Researcher: How does an antibody grip a site that combines exposed strand backbone, which needs hydrogen-bond partners, with aromatic and aliphatic side chains, which need nonpolar cover? The target is a PqqD family protein from Actinomycetes.

Its sequence is: MYRLAHHVSTVETDYGVVLLDEKRGVYFTLNPSGALVLKSMLATGDLDSAVGALLAEFAVERAIAEADANGVVADLLAAGVLVSADG

The starting Fv is: VH: EVQLVQSGAEVKKPGASVKVSCKASGYNFLNSLISWVRQAPGQRLEWMGYIVFVIDATKYNEKFTGRVTITRDTSASTAYMELSSLRSEDTAVYYCARGSTESPFDPLDTLHYWGQGTLVTVSS VL: DIQMTQSPSSLSASVGDRVTITCRASQDISKYLNWYQQKPGKAPKLLLYYADKLQSGVPSRFSGSGSGTDYTLTISSLQPEDFATYFCQQTYAVPLTFGGGTKVEIK

Structure prediction before any mutation:
């Protein structure tokens, strides 16, 4: 399961999510599809559920949804925004 | 397509202020971060600060605290950088730049798009 | 503040040469490092971000590597249009800081 790192703040916007790493003072954005991937991963921890959410919400091909979900999760982990809940 | 168009070159006396504009087009301005970076002749690039438009949040390099103000005009899709109490060492080209917001996840501090630069000359 | 030390400060090479430029950060920056190219009188142009990701439209002869404190920009086969100054930038933490630059001159 995954959670947001404790030093990360979020602000929902009409255009996605803005993320602030409060320790480093740097910002990231998630567009609407990236925001949906984050929400799905926080709720389920399951990449297939995130892909399913993208397919349900957006008119995209499955291959594109899979690439976006995989890419967003990898980027969130690498940025230290998303962390494993039990370390 | 993303464009950042800056105001023209300026010549100033020491002690004056300068306000450089940066007009953005071709993207969702509200989901952007505009950074200001300067380059004195023959010197490295120097980050001055940024503004996150959607939340009107600013962050400044403490080297410039008290002299630099970054603002926005959302109706004009324009960011401004004002530098006060100018000194000769403030002579530089001033750039605005921003990150991409087109991907599902974007770090806002990577400067994908740059304005053309504004030369500010401070001389007695 | 995170100090960025770039080397060499200048180099001369021939068309077709493999060129490497290094950047050392004063602390671990976890691959939050970008590379820019700047030609005289022009704004910088982003080449690579997150140490090794190639920006759209940048030729594949440009590549990046590194982790922790040590990062490298490589031009696999130098072309005449690559005559420029190259800068690294860390984006790990504010204040964002740049390297001193490497001027690449073609023999």
């Amino acid at each position: 399961m995954y959670r947001l790192a404790h030093h990360v703040s979020t602000v929902e916007t009409d255009y996605g999510v803005v993320l602030l790493d409060e320790k480093r003072g740097v910002y990231f954005t998630l567009n609407p599809s990236g925001a949906l991937v984050l929400k799905s991963m926080l709720a389920t921890g399951d990449l297939d559920s995130a892909v399913g959410a993208l397919l349900a919400e957006f008119a995209v091909e499955r291959a594109i949804a899979e690439a976006d979900a995989n890419g967003v999760v990898a980027d969130l982990l690498a940025a230290g925004v998303l962390v494993s809940a039990d370390g | 397509e993303v464009q950042l168009v800056q105001s023209g070159a300026e010549v100033k006396k020491p002690g004056a202020s300068v306000k450089v504009s940066c007009k953005a087009s071709g993207y969702n301005f509200l989901n952007s971060l505009i950074s200001w970076v300067r380059q004195a002749p023959g010197q490295r690039l120097e980050w001055m600060g940024y503004i996150v438009f959607v939340i009107d949040a600013t962050k400044y390099n403490e080297k410039f605290t008290g002299r630099v103000t970054i603002t926005r005009d959302t109706s004009a899709s324009t960011a401004y950088m004002e530098l006060s109490s100018l000194r000769s060492e403030d002579t530089a080209v001033y750039y605005c730049a921003r990150g991409s917001t087109e991907s599902p996840f974007d770090p806002l501090d990577t400067l994908h798009y740059w304005g053309q630069g504004t030369l500010v000359t401070v001389s007695s | 503040d995170i100090q960025m030390t770039q080397s060499p400060s200048s180099l001369s090479a021939s068309v077709g040469d493999r060129v490497t430029i290094t950047c050392r950060a004063s602390q671990d920056i976890s691959k939050y490092l970008n590379w820019y190219q700047q030609k005289p009188g022009k704004a910088p142009k982003l080449l690579l971000y997150y140490a090794d990701k190639l920006q759209s439209g940048v030729p594949s002869r440009f590549s990046g590597s590194g982790s922790g404190t040590d990062y490298t920009l490589t031009i696999s086969s130098l072309q005449p249009e690559d005559f420029a100054t190259y800068f690294c930038q860390q984006t790990y933490a504010v204040p964002l800081t740049f390297g001193g630059g490497t001027k690449v001159e073609i023999k």

Modeller: All structures and binding effects here are computed, and none has been tested experimentally. Numbering is sequential along each chain, and binder residues carry VH or VL.

Researcher: Describe the change in predicted affinity from VH phenylalanine 105 to leucine.

Modeller: Predicted affinity falls. In CDR-H3, the ring lies against target Phe28, Leu30, Asp75, Leu76 and Ala79, bridging strand and helix. Leucine loses Ala79, and VH Asp109 leaves target Val26. The smaller side chain probably underfills this space, so phenylalanine stays.

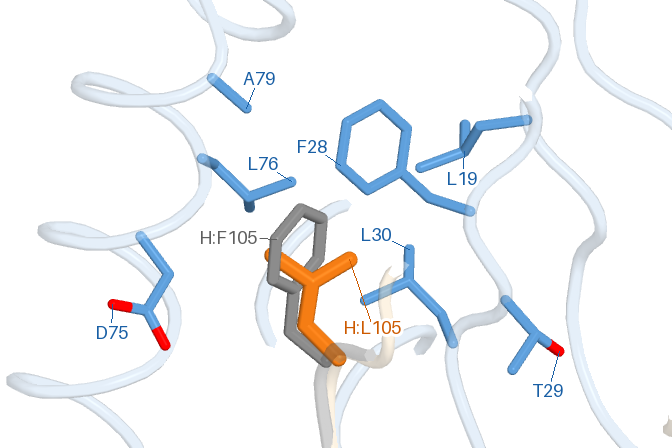
VH phenylalanine 105 to leucine near target Phe28, Leu30 and Ala79, with the old side chain gray, the new orange and target residues blue. The close-ups each come from a single predicted structure, whose polar contacts are dashed; some don't hold up in repeat predictions, and the text doesn't count them.

Researcher: How would VH aspartate 106 to serine change the interaction?

Modeller: It is predicted to strengthen it, making this candidate the current lead. Both residues form a backbone hydrogen bond with target Thr29, and VL Tyr32 loses its bond to target Ala79. The contacts don't explain the gain, though removing a charge may make burial cheaper.

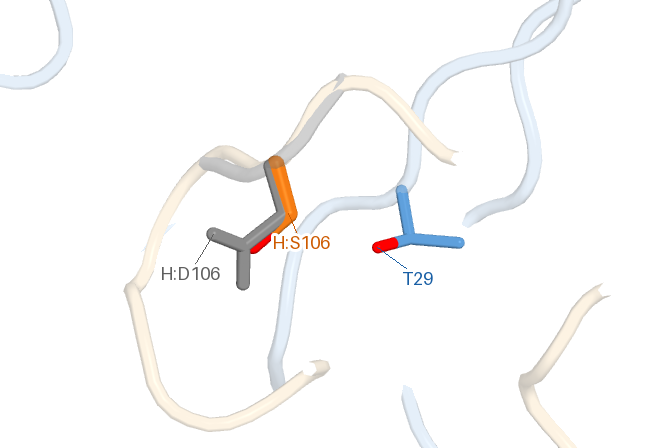
VH aspartate 106 to serine beside target Thr29.

Researcher: With VH serine 103 to glycine and VH aspartate 109 to threonine, is the binder stronger or weaker?

Modeller: Stronger, by prediction, and both carry forward. VH Ser103 only grazes target Asn31, whereas the glycine backbone hydrogen-bonds to it. Threonine keeps the contact with target Val26, perhaps suiting that nonpolar neighbour better than aspartate, and VL Tyr32 settles against target Phe28. Neither substitution can be credited alone.

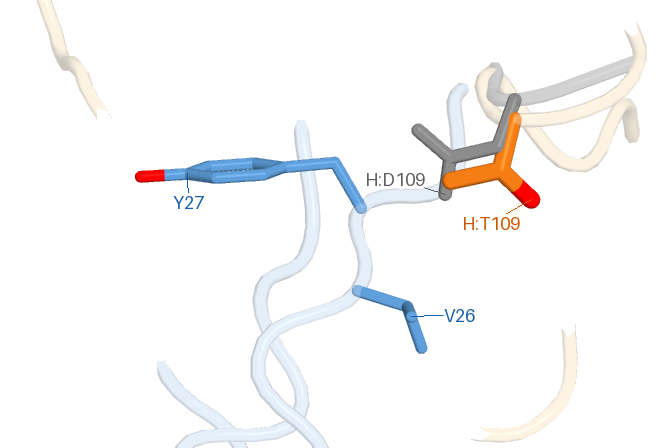
VH aspartate 109 to threonine beside target Val26 and Tyr27.

Researcher: How would VH asparagine 28 to glycine with VH proline 104 to glycine change engagement?

Modeller: Modelled engagement is about unchanged, so the current lead stays. VH Gly28 gives up target Tyr15, while VH Gly104 loses target Val72 but keeps the backbone bond to target Asn31. Those side-chain contacts appear dispensable.

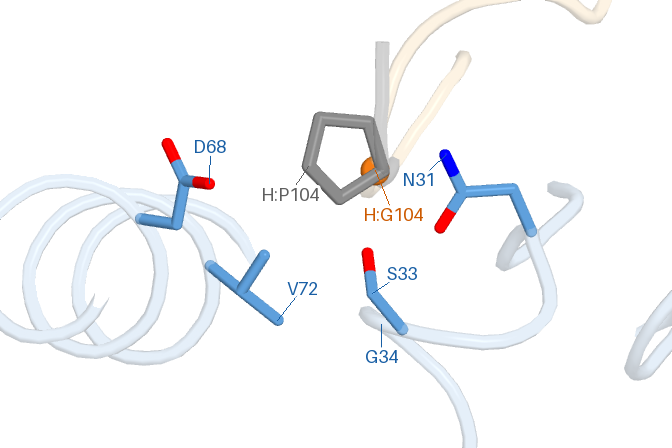
VH proline 104 to glycine near target Asn31 and Val72.

Researcher: Does the VH proline 107 to tyrosine candidate bind more tightly than the current lead?

Modeller: Yes, it is predicted to, and it becomes the current lead. Proline touches target Phe28; tyrosine covers both Val26 and Phe28, neighbours on one face of the strand. That broader nonpolar cover plausibly helps. Elsewhere, VH Thr109 gains a hydrogen bond to the target Tyr27 backbone and VH Val54 reaches target Tyr15, while the recently gained VH Gly103 and VL Tyr32 contacts fade.

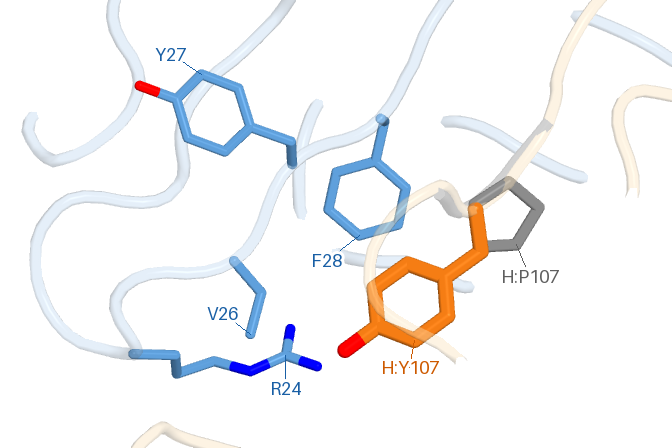
VH proline 107 to tyrosine beside target Val26 and Phe28.

Researcher: Would VH proline 104 to isoleucine tighten or loosen the grip?

Modeller: Neither is expected, so proline stays. Isoleucine keeps the backbone bond to target Asn31 and the Val72 contact, adding packing against target Asn31 and Asp68. Touching more surface here brings no evident benefit.

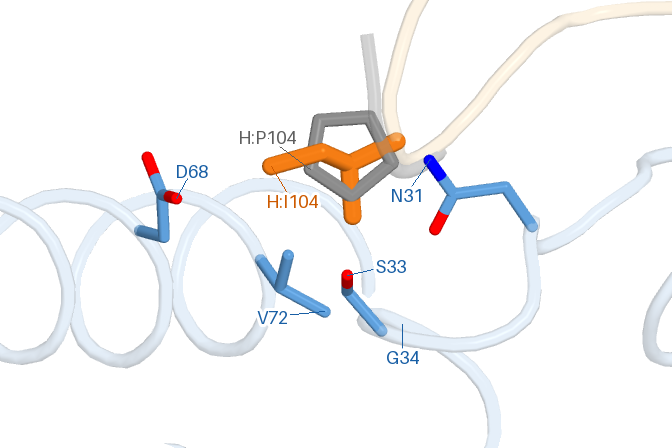
VH proline 104 to isoleucine near target Asn31, Asp68 and Val72.

Researcher: What happens to predicted affinity if VH glutamate 102 to aspartate accompanies VH proline 104 to isoleucine?

Modeller: It holds steady, and neither is kept. Isoleucine makes the same added contacts, and neither acid touches the target consistently, which may be why shortening it matters little.

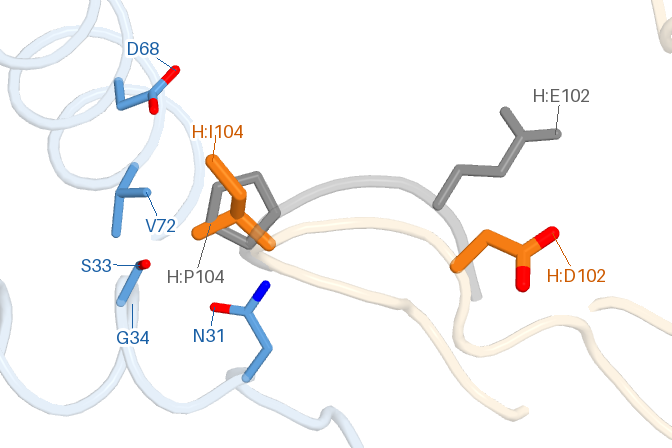
VH proline 104 to isoleucine and VH glutamate 102 to aspartate, with target Asn31, Asp68 and Val72.

Researcher: How would VH valine 54 to isoleucine with VL tyrosine 92 to phenylalanine alter the interaction?

Modeller: It likely wouldn't, according to the predictions, so the current lead stands. Isoleucine meets target Thr13 and Tyr15 just as valine does, and either aromatic residue rests against target Arg24.

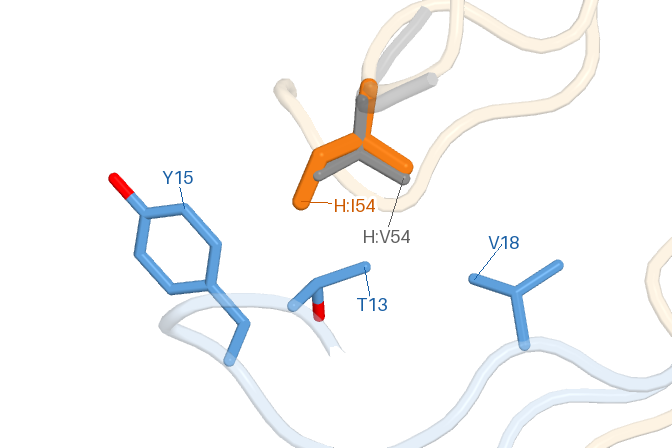
VH valine 54 to isoleucine near target Thr13 and Tyr15.

Researcher: Would you call VL tyrosine 92 to phenylalanine alone stronger or weaker?

Modeller: Neither; computed binding is comparable, and tyrosine stays. The hydrogen bond to target Arg24 comes from this residue's backbone, so it survives along with the packing. The hydroxyl seems unnecessary.

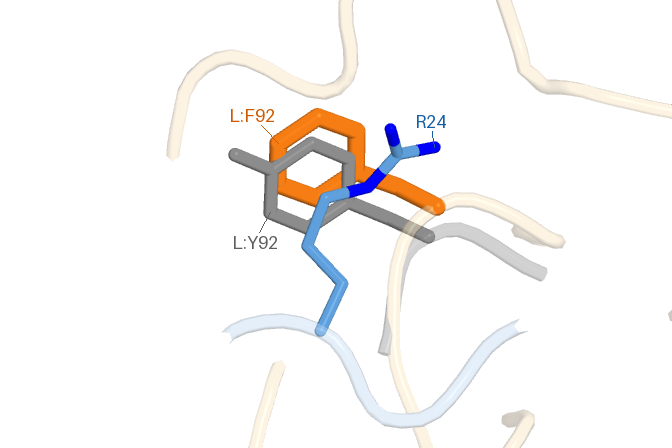
VL tyrosine 92 to phenylalanine beside target Arg24.

Researcher: What would VH tyrosine 50 to arginine do to engagement?

Modeller: It weakens predicted engagement and is dropped. In CDR-H2, arginine still bonds to the target Gly25 backbone and contacts target Tyr27. However, VH Phe105 loses target Ala79 and VH Leu108 loses target Phe28, despite new hydrogen bonds elsewhere. A flexible, charged side chain may support the surrounding packing less well than a ring.

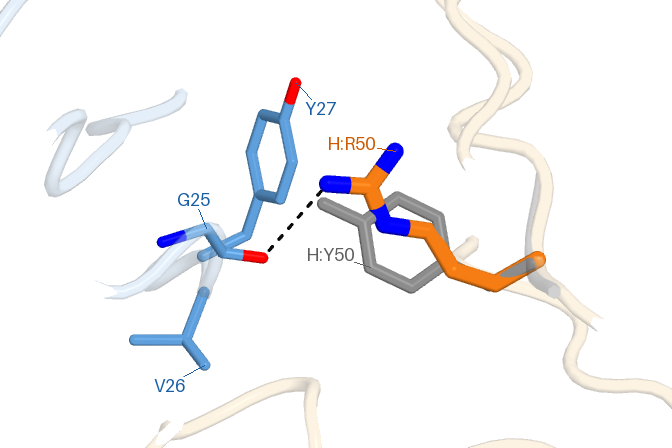
VH tyrosine 50 to arginine near target Gly25 and Tyr27.

Researcher: Does combining VH threonine 101 to serine with VL alanine 93 to leucine give tighter binding?

Modeller: No, predicted binding is essentially unchanged, and neither is adopted. Serine just brushes target Thr29, where threonine has no stable contact. Leucine, like alanine, lies against target Arg24, which gains a hydrogen bond from VH Tyr107 to no clear advantage.

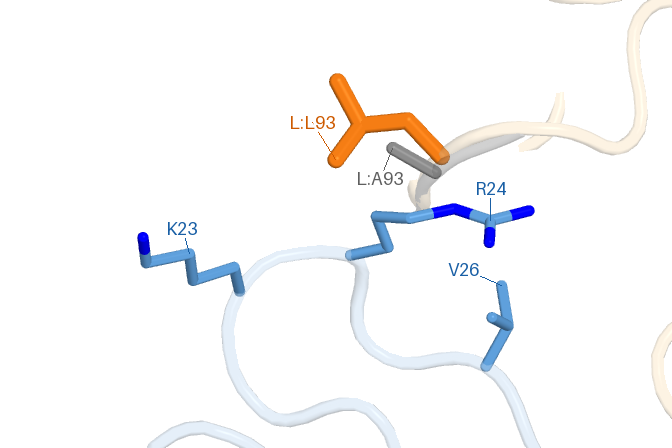
VL alanine 93 to leucine near target Lys23, Arg24 and Val26.

Researcher: Would VH tyrosine 107 to threonine with VL alanine 93 to aspartate tighten or loosen the grip?

Modeller: Loosen it greatly, the predictions say, so both are discarded. Threonine retains target Phe28 but loses Val26, and VH Thr109 loses its bond to target Tyr27. Aspartate trades alanine's packing against target Arg24 for glancing contacts, with no salt bridge. Lost cover and a poorly paired charge could both contribute.

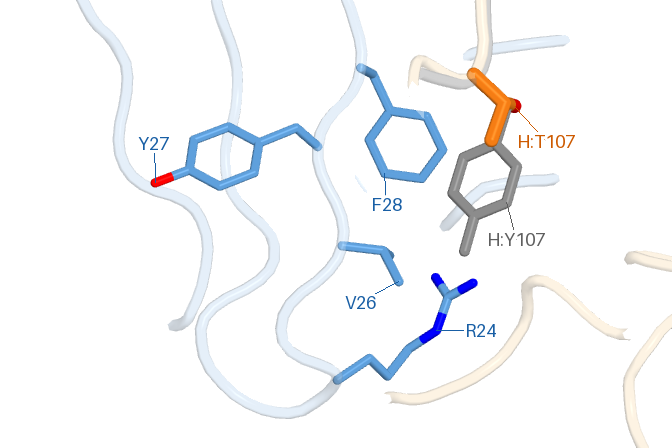
VH tyrosine 107 to threonine beside target Val26 and Phe28.

Researcher: Describe predicted affinity after VH isoleucine 55 to valine and VH alanine 57 to valine.

Modeller: It stays level, and the current lead remains. VH Val55 keeps target Val11 but no longer reaches target Tyr27, which VH residue 57 only skims in either form. This edge seems to tolerate trimming.

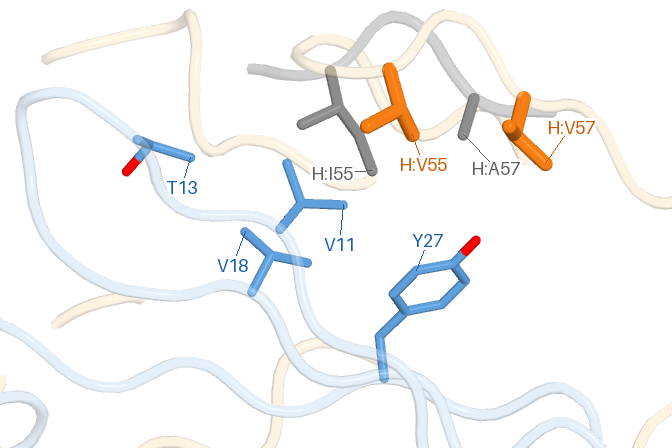
VH isoleucine 55 to valine and VH alanine 57 to valine near target Val11 and Tyr27.

Researcher: How would VH isoleucine 55 to tyrosine affect the interaction?

Modeller: No real change is expected, so isoleucine stays. The ring covers the same target Val11 and Tyr27. Shifts elsewhere may offset each other: VH Gly103 regains its bond to target Asn31, while packing on target Tyr15 and Ala79 diminishes.

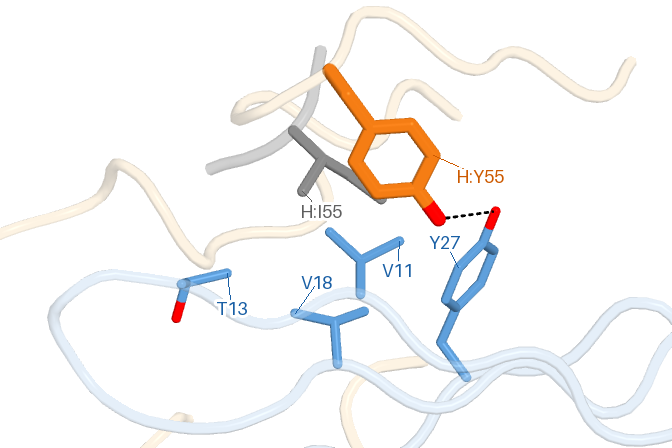
VH isoleucine 55 to tyrosine near target Val11 and Tyr27.

Researcher: Would VH tyrosine 107 to phenylalanine make a stronger or weaker binder?

Modeller: A comparable one, by prediction, and tyrosine is retained. Phenylalanine still spans target Val26 and Phe28, suggesting that the ring matters more than the hydroxyl.

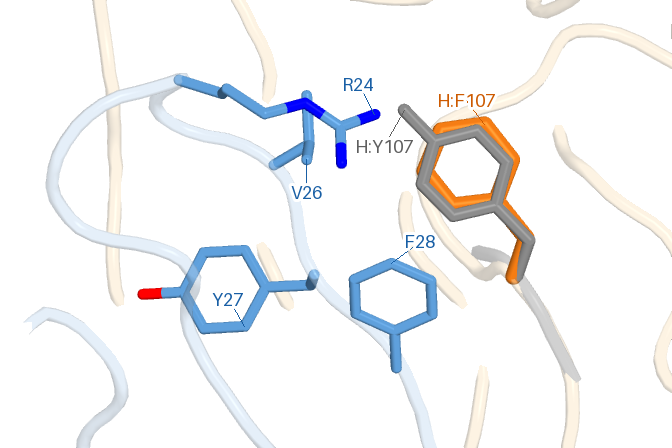
VH tyrosine 107 to phenylalanine beside target Val26 and Phe28.

Researcher: How would VH glycine 103 to isoleucine with VL tyrosine 32 to glutamate change engagement?

Modeller: Modelled engagement weakens, so neither is kept. Isoleucine, like glycine here, hardly meets target Asn31. Glutamate replaces tyrosine's faint contacts with a salt bridge to target Arg24, and VL Lys53 pairs with target Asp75. Yet VH Tyr107 loses target Val26, and VH Leu30 and VH Val54 lose target Tyr15. The ion pairs may not repay the lost packing, though neither substitution can be blamed alone.

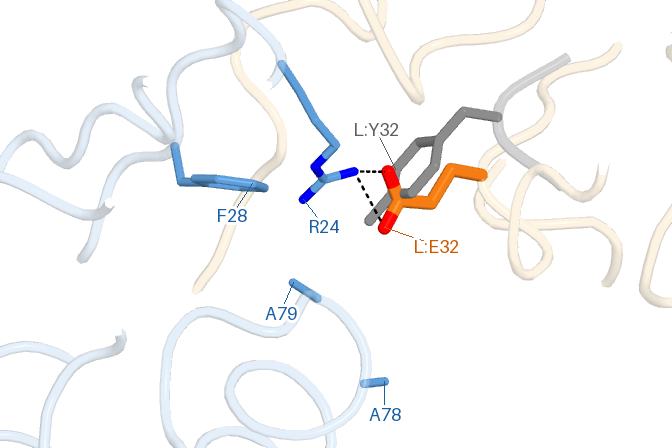
VL tyrosine 32 to glutamate near target Arg24, Phe28 and Ala79.

Researcher: Does the candidate with VH tyrosine 50 to phenylalanine and VL tyrosine 32 to isoleucine bind more tightly?

Modeller: No, computed binding is much the same, and the current lead holds. Phenylalanine keeps target Tyr27 but lacks the hydrogen bond to target Gly25, and isoleucine stays peripheral. VH Tyr107 shifts from target Val26 to Ala79. The lost bond looks dispensable, at least in this pairing.

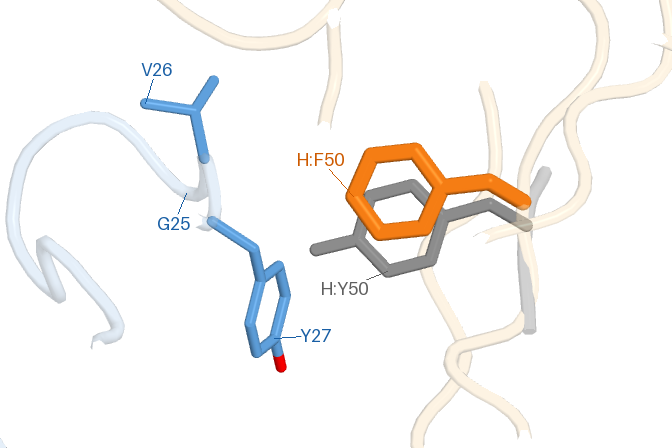
VH tyrosine 50 to phenylalanine near target Gly25 and Tyr27.

Researcher: Which design is best overall?

Modeller: The one with VH serine 103 to glycine, aspartate 106 to serine, proline 107 to tyrosine and aspartate 109 to threonine, all in CDR-H3. It is predicted to bind far better than the start, with a confidently modelled interface.

Its sequence is: VH: EVQLVQSGAEVKKPGASVKVSCKASGYNFLNSLISWVRQAPGQRLEWMGYIVFVIDATKYNEKFTGRVTITRDTSASTAYMELSSLRSEDTAVYYCARGSTEGPFSYLTTLHYWGQGTLVTVSS VL: DIQMTQSPSSLSASVGDRVTITCRASQDISKYLNWYQQKPGKAPKLLLYYADKLQSGVPSRFSGSGSGTDYTLTISSLQPEDFATYFCQQTYAVPLTFGGGTKVEIK

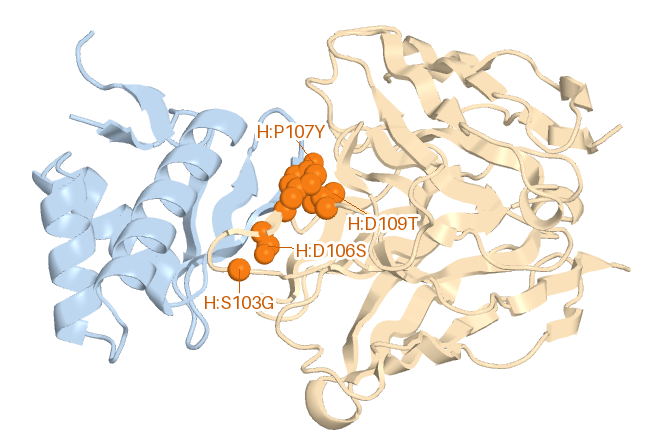
The final complex, with the target pale blue, the binder pale orange and side chains that differ from the start as orange spheres.

Researcher: What does this target want from a binder?

Modeller: The predictions favor a CDR-H3 that pairs with the target's backbone, with VH Pro104, Ser106 and Leu108 bonding to target Asn31, Thr29 and Tyr27 respectively. Between them, they favor phenylalanine at VH 105, bridging strand and helix, and an aromatic ring at VH 107 over target Val26 and Phe28. Serine is preferred to aspartate at VH 106, and VH Gly103 and Thr109 are favored as a pair. Alongside, a ring at VH 50 meets target Tyr27, while VL residues 92 to 94 hold target Arg24 and Gly25.

The side chains tried at VH 54, 55 and 104 make little predicted difference. The predictions argue against leucine at VH 105, arginine at VH 50, and combinations that add charge while giving up nonpolar cover, even when a salt bridge forms.